Substitutions in a nanobody against an archaeal Rieske domain-containing protein

The nanobody covered a largely helical surface of its target, an archaeal Rieske domain-containing protein, where a cluster of aspartates lay beside nonpolar and aromatic side chains. All structures and outcomes described here were computed, and none was checked by experiment.

Target sequence: MEYGKIWFGEDSESEEEPKRDRTFFERVEHRKYRTPDGDTVKVKITEYEVKILYSNGAVEIISIEKLRVCPECLKEGLLPFTSSHVCPIHGIGTIPYDPDDFYAMEVAFNK

Starting nanobody sequence: EVQLQASGGGLVQPGGSLRLSCAASGISLTHYSMSWYRQAPGKQREVVATIFSKGGTIYQDSVEGRFTISRDMAKNTVYLQMNSLKPEDTAVYFCNAIKSRPERQSYWGQGTQVTVSS

In silico complex, binder last:
Amino acid sequence: MEYGKIWFGEDSESEEEPKRDRTFFERVEHRKYRTPDGDTVKVKITEYEVKILYSNGAVEIISIEKLRVCPECLKEGLLPFTSSHVCPIHGIGTIPYDPDDFYAMEVAFNK
Amino acid sequence: EVQLQASGGGLVQPGGSLRLSCAASGISLTHYSMSWYRQAPGKQREVVATIFSKGGTIYQDSVEGRFTISRDMAKNTVYLQMNSLKPEDTAVYFCNAIKSRPERQSYWGQGTQVTVSS
Repeated sequence: MEYGKIWFGEDSESEEEPKRDRTFFERVEHRKYRTPDGDTVKVKITEYEVKILYSNGAVEIISIEKLRVCPECLKEGLLPFTSSHVCPIHGIGTIPYDPDDFYAMEVAFNK
Repeated sequence: EVQLQASGGGLVQPGGSLRLSCAASGISLTHYSMSWYRQAPGKQREVVATIFSKGGTIYQDSVEGRFTISRDMAKNTVYLQMNSLKPEDTAVYFCNAIKSRPERQSYWGQGTQVTVSS
């Protein structure tokens, strides 16, 4: 019987080891966004924080409690996450990140 | 069983108004984001307006200022008030319910026809 294991995301191919294997794992989501100059930014979303990996190797971490979203950035496929109340790109107000609604936002903007 | 029942479509002249309703059963709107989509003949289905579980709203650019999405939590019903209707708004309108967590869930209603013609 398997018990206790760590996953990244849903049912990735789990590799069964013949010995003890943990079945519990943390839900993790991954995203890619662009910067205004066209670079790709990788984002790891957990229940506690967003980790942003820039192409130059720099890492930014924003706790879920402080995390905000620029709706216009999300609509354009740009990195939408910030801790600022004002979007640095669009100059509009940001909204608090809500894990209960974020997937619906993505669906609504992804034609 | 989850059901979304859209109604309120019809024939209206340009500049007119209609209110669509989407009555939900089997889910509580407290936990779901609700969207209106539309599909014109030969075109892809597109999102028109969304009201999130916490009450925030977004609109497609072409309808912002003319359409208003709202909900009545006591009736478990979502509305789309459509003002200043144009022939380009002619389509079948569908409601959609999405829950992001703990698992992604999505439900669709039957469509209601909106026809705007001179």

Residues were numbered sequentially along each chain, without an antibody scheme. Initially, binder Ser33 and Ser53 hydrogen-bonded to target Asp101, and binder Lys54 formed salt bridges with target Asp98 and Asp100. Binder Phe52, Ile58 and Ile98 rested along the target helix. Each variant was built from, and compared with, the best nanobody so far, called the current lead.

The predicted effect of serine 33 to valine in CDR1 and serine 53 to lysine in CDR2 was a large improvement in binding. Both positions gave up their hydrogen bonds to target Asp101. Val33 instead packed against target Asp100, Asp101 and Ala104, while Lys53 took over the salt bridges of its neighbor Lys54. Added nonpolar contact, a better-placed charge or both may have helped. This variant became the current lead.

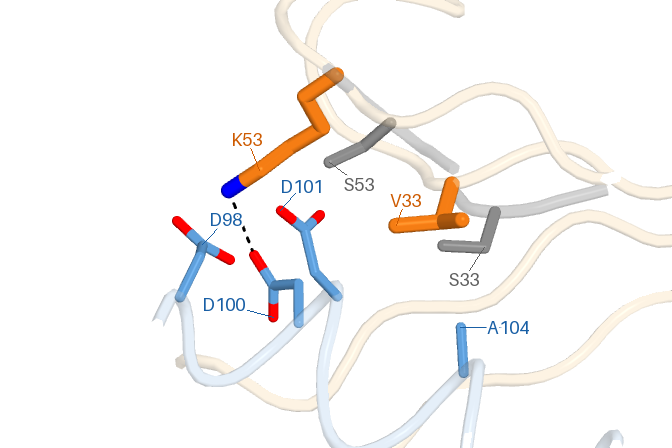
Serine 53 to lysine and serine 33 to valine, with old side chains gray, new ones orange, and target Asp98, Asp100, Asp101 and Ala104 blue. These views use one predicted model apiece and draw its polar contacts as dashes; the text counts only contacts that most of the models share.

With lysine 99 to arginine and serine 100 to valine in CDR3, predicted affinity fell sharply. Arg99 only grazed target Asp100, against which the lysine had packed. Val100 kept the serine's backbone hydrogen bond to that aspartate and its contact with target Tyr103. Looser packing at position 99 was a possible cause, though neither substitution was isolated.

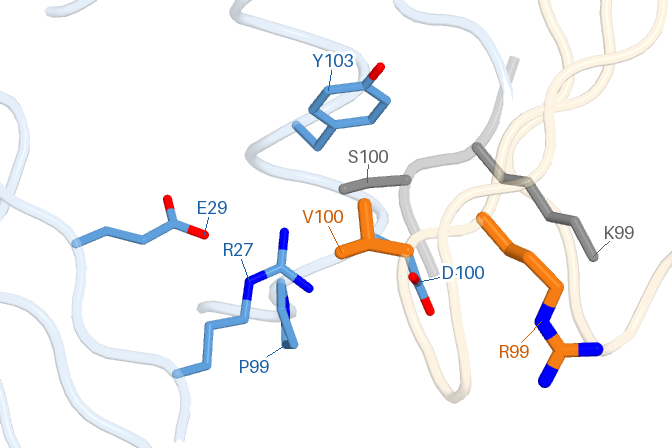
Serine 100 to valine and lysine 99 to arginine, with target Pro99, Asp100 and Tyr103.

For valine 33 to threonine, phenylalanine 52 to leucine and proline 102 to glutamine, one in each CDR, the computed binding outlook was strongly negative. Thr33 regained a hydrogen bond to target Asp101 but packed only against Ala104. Leu52 lost the ring's contacts with target Ile95 and Met105, Gln102 lost a marginal one with target Arg27, and the binder shifted. The hydrogen bond apparently did not compensate for the lost packing.

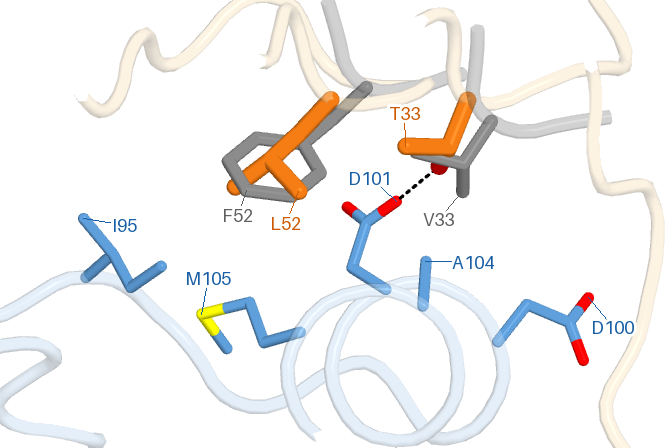
Phenylalanine 52 to leucine and valine 33 to threonine, with target Ile95, Asp101, Ala104 and Met105.

The modelled effect of valine 33 to proline, phenylalanine 52 to arginine and glutamate 103 to tryptophan on binding was roughly neutral. In a shifted pose, Pro33 lost contact with target Asp101, while Arg52 retained the phenylalanine's partners. In CDR3, Trp103 reached target Pro18 and Arg22, whereas the glutamate had only brushed Arg27. Gains and losses may have cancelled, and the current lead was retained.

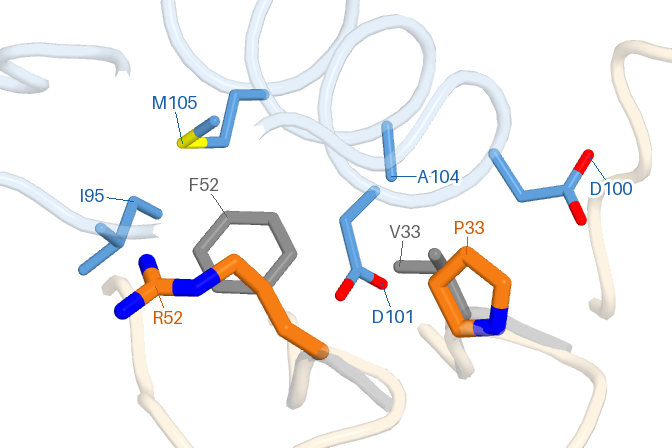
Phenylalanine 52 to arginine and valine 33 to proline near target Ile95, Asp101 and Met105, with the old binder laid onto the new pose.

A variant carrying phenylalanine 52 to leucine and proline 102 to glycine had much lower predicted affinity. Leu52 kept target Asp101 and Met105 but lost Ile95, and the binder moved. Gly102, like the proline, scarcely met target Arg27. Replacing a rigid proline with flexible glycine may have loosened CDR3.

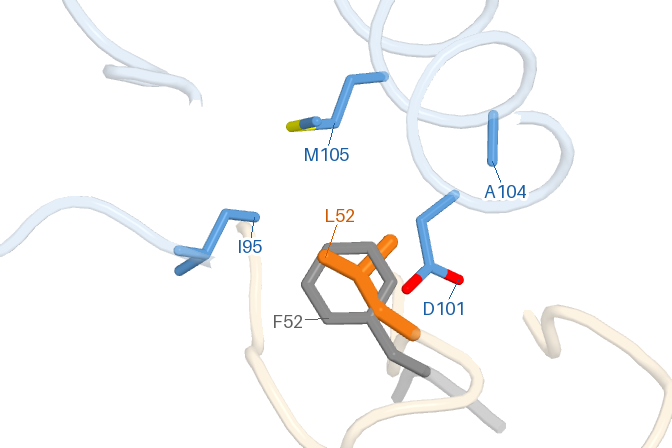
Phenylalanine 52 to leucine, with target Ile95, Asp101, Ala104 and Met105.

The predicted binding outlook for phenylalanine 52 to leucine, serine 100 to valine and arginine 101 to serine was positive. Leu52 again lost target Ile95, but Val100 added packing against target Pro99. Ser101 preserved the arginine's backbone hydrogen bond to target Asp100 while removing a positive charge near target Arg27. Because the leucine and valine had both appeared in poorer variants, relief of that repulsion was a plausible explanation. All three substitutions entered the current lead.

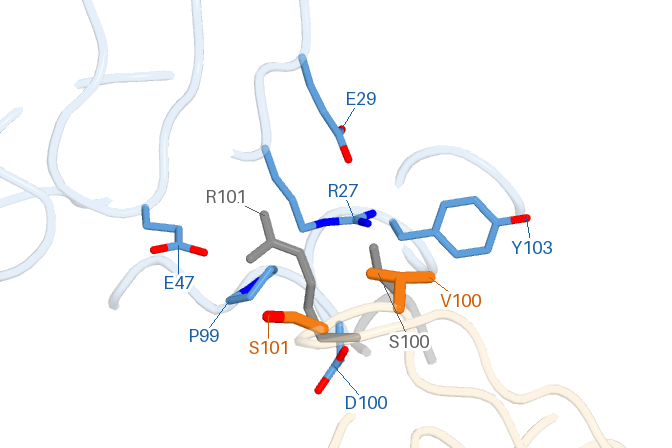
Serine 100 to valine and arginine 101 to serine, with target Arg27, Pro99, Asp100 and Tyr103.

Lysine 54 to tyrosine, lysine 99 to isoleucine and valine 100 to histidine were together predicted to reduce binding. Tyr54 gained contact with target Ile95 and a backbone hydrogen bond to Asp101, while position 99 remained peripheral. His100 lost the valine's packing against target Pro99, and the pose changed, which may have outweighed the gains in CDR2.

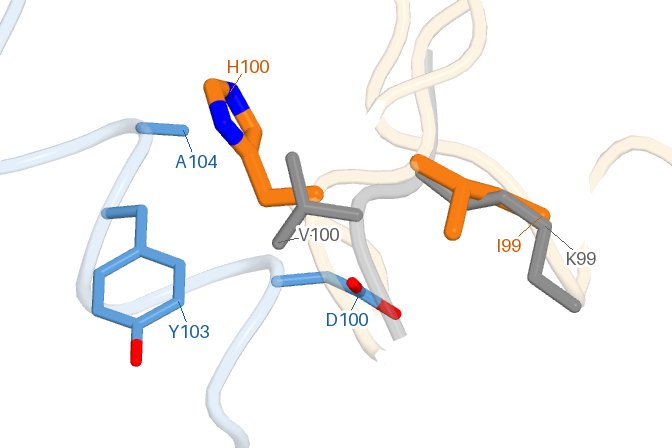
Valine 100 to histidine and lysine 99 to isoleucine near target Asp100 and Tyr103, with the old binder laid onto the new pose.

With lysine 53 to glutamate, isoleucine 98 to leucine and valine 100 to leucine, computed affinity dropped steeply. The binder could not be placed reliably, so its new contacts were unknown. Glutamate would probably be repelled by target Asp98 and Asp100, the lysine's salt-bridge partners, although the CDR3 leucines might also have disturbed packing against target Tyr103.

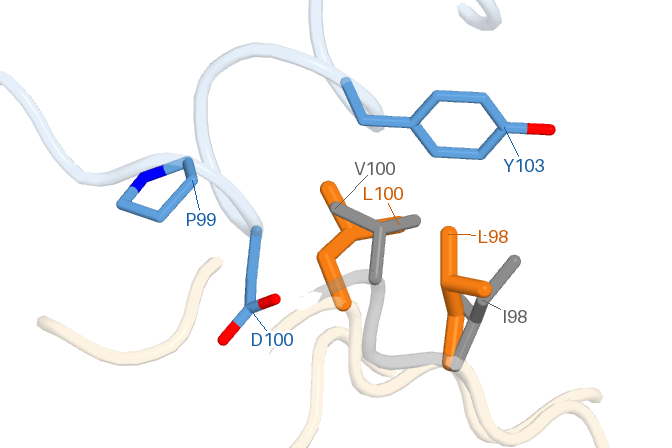
Valine 100 to leucine and isoleucine 98 to leucine, laid onto the earlier pose beside target Pro99, Asp100 and Tyr103.

For leucine 52 to phenylalanine and serine 101 to glycine, the modelled binding outlook was strongly negative. No dependable pose emerged to explain this. Phenylalanine had been accommodated earlier, so suspicion fell on the glycine, which may have loosened a segment that had held target Pro99 and Asp100.

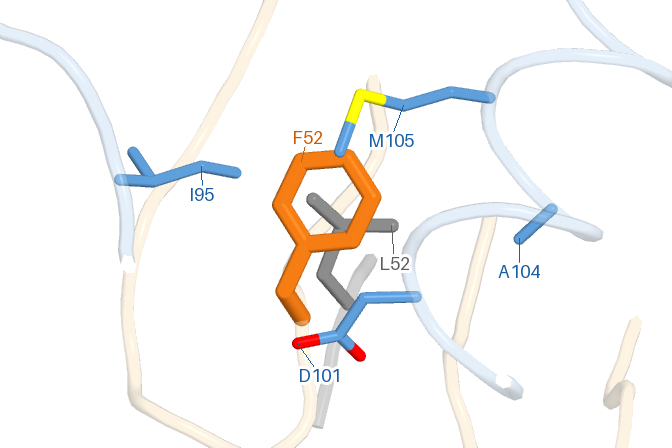
Leucine 52 to phenylalanine, with target Ile95, Asp101, Ala104 and Met105.

The expected effect of threonine 50 to serine, leucine 52 to alanine and lysine 54 to arginine, all in CDR2, was a large reduction in binding. Ser50 lost faint contacts with target Ala104 and Ala108, and Ala52 no longer reached target Met105. Arg54 packed against target Pro96, which the lysine had only skimmed, but this apparently did not offset thinner coverage of the helix.

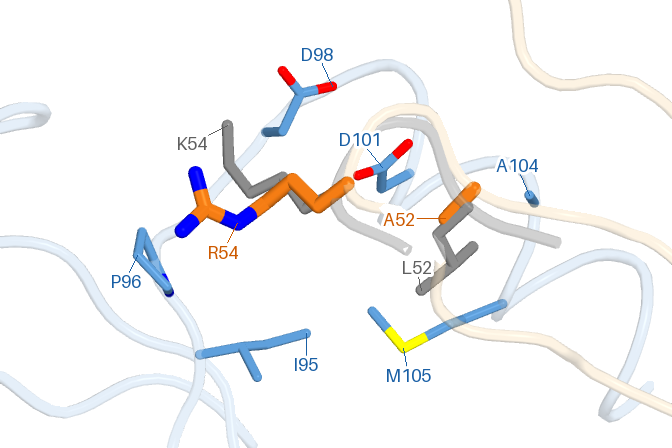
Leucine 52 to alanine and lysine 54 to arginine, with target Pro96, Asp101 and Met105.

A variant with isoleucine 58 to arginine and valine 100 to aspartate had lower predicted affinity than the current lead. In CDR2, Arg58 met target Pro71 but left the isoleucine's patch of Met105, Ala108 and Phe109. The new aspartate formed a salt bridge with target Arg27 and lost Pro99. The nonpolar contacts seemed to be worth more than the added charge pair.

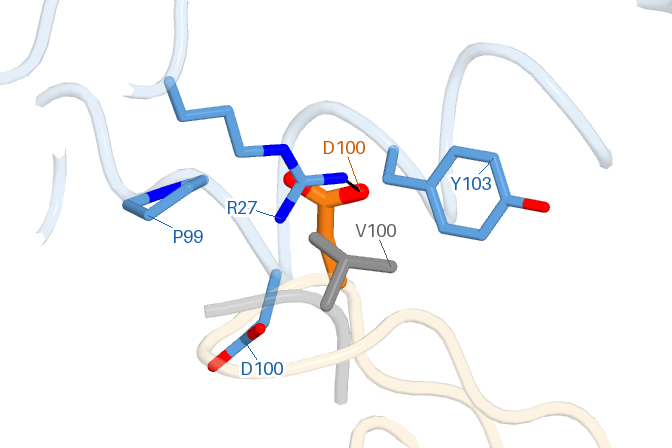
Valine 100 to aspartate, with target Arg27, Pro99, Asp100 and Tyr103.

The computed binding outlook for leucine 52 to methionine and isoleucine 58 to phenylalanine was strongly negative. Met52 added target Ile95 to the leucine's contacts, and Phe58 exchanged target Ala108 for Pro71 while keeping Met105 and Phe109. These modest changes did not explain so large a decline.

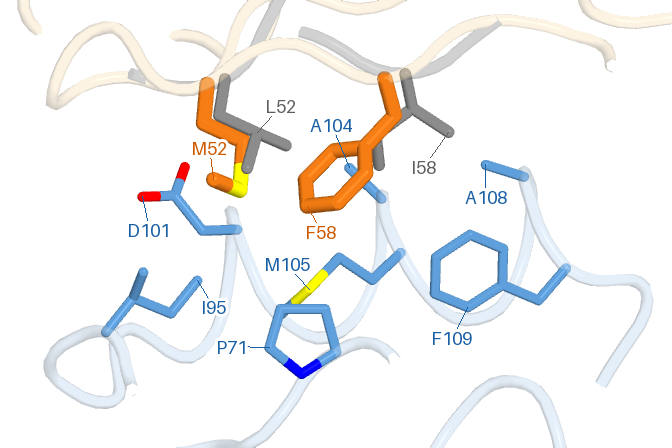
Isoleucine 58 to phenylalanine and leucine 52 to methionine, with target Pro71, Ile95, Met105, Ala108 and Phe109.

The predicted effect of leucine 29 to isoleucine, lysine 54 to alanine and glycine 56 to tyrosine was an improvement in binding. Position 29 in CDR1 made no lasting contact before or after. Ala54, replacing a barely engaged lysine, packed against target Ile95 and made a backbone hydrogen bond to Asp101. Tyr56 lay against target Pro71 and Ile95, where glycine had offered no side chain. Extending CDR2 over this nonpolar patch probably helped, and the variant became the current lead.

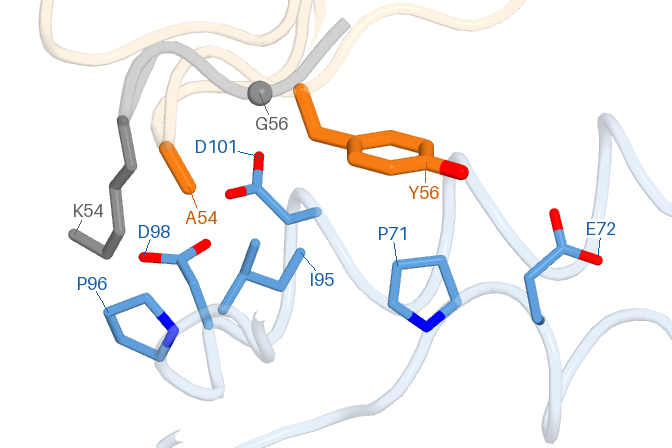
Lysine 54 to alanine and glycine 56 to tyrosine, with target Pro71, Ile95 and Asp101.

With tyrosine 56 to serine, serine 101 to leucine and arginine 104 to tyrosine, modelled affinity decreased. Ser56 lost target Pro71 and hardly reached Ile95. In CDR3, Leu101 added contact with target Arg27, and Tyr104 met target Tyr103 where the arginine had had no steady partner. These additions apparently could not replace the ring at position 56.

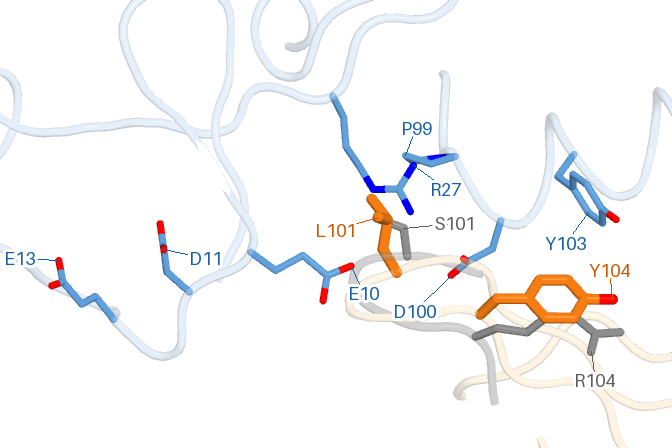
Serine 101 to leucine and arginine 104 to tyrosine, with target Arg27, Pro99 and Tyr103.

For leucine 52 to arginine, tyrosine 56 to lysine and lysine 99 to threonine, the predicted binding outlook was strongly negative. The replaced residues had packed against target Pro71, Ile95, Asp100, Asp101 and Met105, and the new complex was too uncertain to interpret. Arg52 had been tolerated in an earlier setting, so it could not simply be blamed.

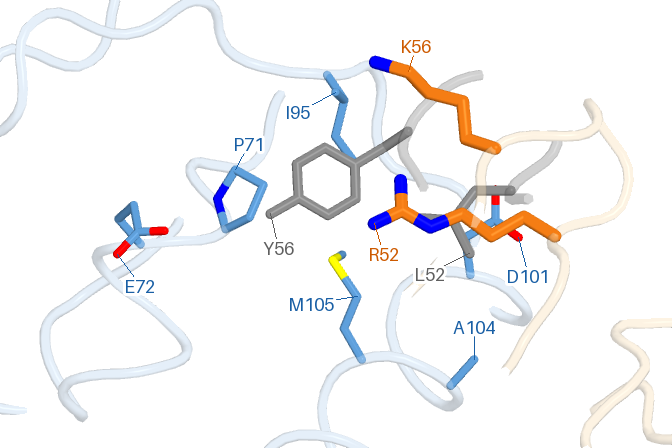
Leucine 52 to arginine and tyrosine 56 to lysine, with target Pro71, Ile95 and Met105.

Tyrosine 56 to arginine, serine 101 to isoleucine and proline 102 to leucine were computed to reduce binding greatly. Arg56 traded packing against target Pro71 and Ile95 for a hydrogen bond to the backbone of Gly93, and the binder shifted. Contacts at positions 101 and 102 were unchanged, suggesting that the cost lay in losing the ring, the proline's rigidity or both.

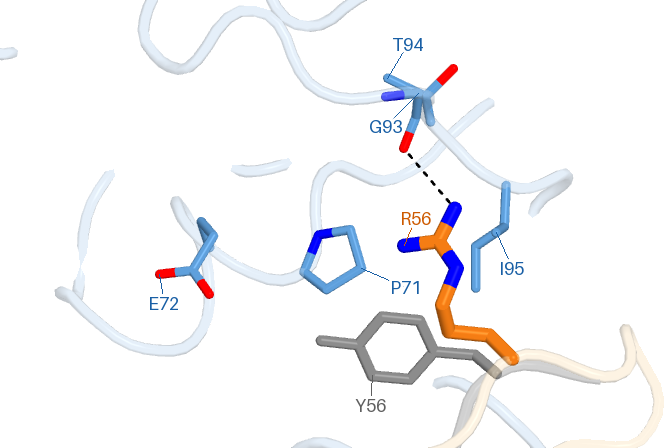
Tyrosine 56 to arginine, with target Pro71, Gly93 and Ile95.

A variant bearing lysine 53 to histidine, alanine 54 to arginine and valine 100 to tyrosine had far lower predicted affinity. His53 hydrogen-bonded to target Asp98 but lacked the lysine's salt bridges, and Arg54 touched target Pro96 in place of Ile95 and Asp101. Tyr100 kept the valine's contacts in an altered pose. A mostly neutral histidine probably suited the acidic cluster less well, although the bulkier residues may have contributed.

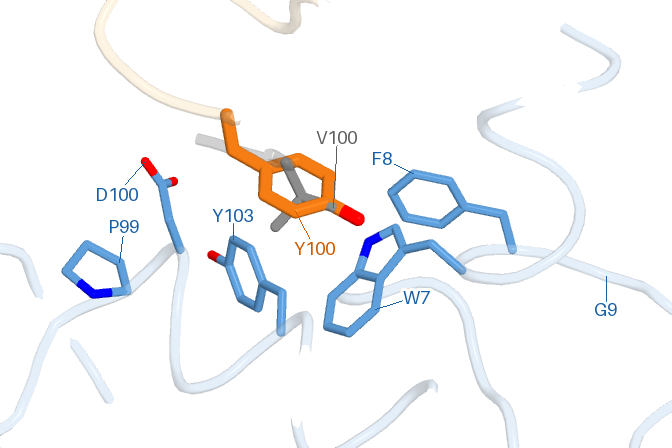
Valine 100 to tyrosine, with target Pro99, Asp100 and Tyr103.

The best design overall was the variant that introduced Ile29, Ala54 and Tyr56, having inherited Val33, Leu52, Lys53, Val100 and Ser101. It was predicted to bind far better than the starting nanobody, and its interface was modelled with confidence.

Final nanobody sequence: EVQLQASGGGLVQPGGSLRLSCAASGISITHYVMSWYRQAPGKQREVVATILKAGYTIYQDSVEGRFTISRDMAKNTVYLQMNSLKPEDTAVYFCNAIKVSPERQSYWGQGTQVTVSS

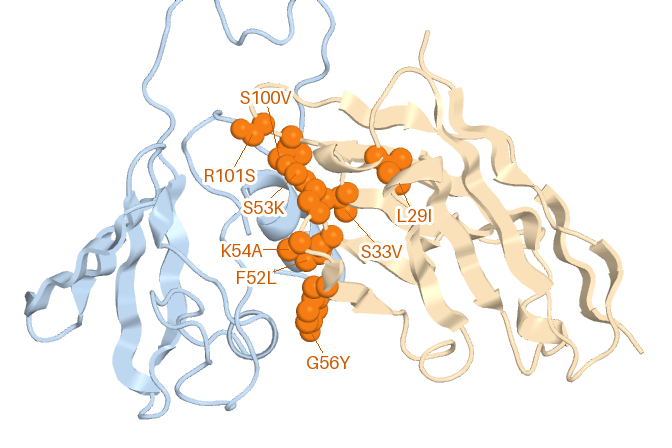
The final complex, with the target pale blue, the binder pale orange and side chains that differ from the start as orange spheres.

Because substitutions always came in groups, preferences at single positions remained inferences. The predictions favored a lysine at binder position 53, facing target Asp98 and Asp100, surrounded by nonpolar packing. That packing came from valine at 33 against target Ala104, leucine at 52 against Met105, isoleucine at 58 across Met105, Ala108 and Phe109, and a small residue at 54 with an aromatic ring at 56 over Ile95 and Pro71. In CDR3 they favored keeping Lys99 and Pro102, with compact, uncharged residues at 100 and 101 whose backbones hydrogen-bonded to target Asp100. They disfavored variants that removed the positive charge at 53, put charged residues at 56 or 58, cut position 52 down to alanine, or placed glycine at 101 or 102. A positive charge beside target Arg27 also appeared best avoided.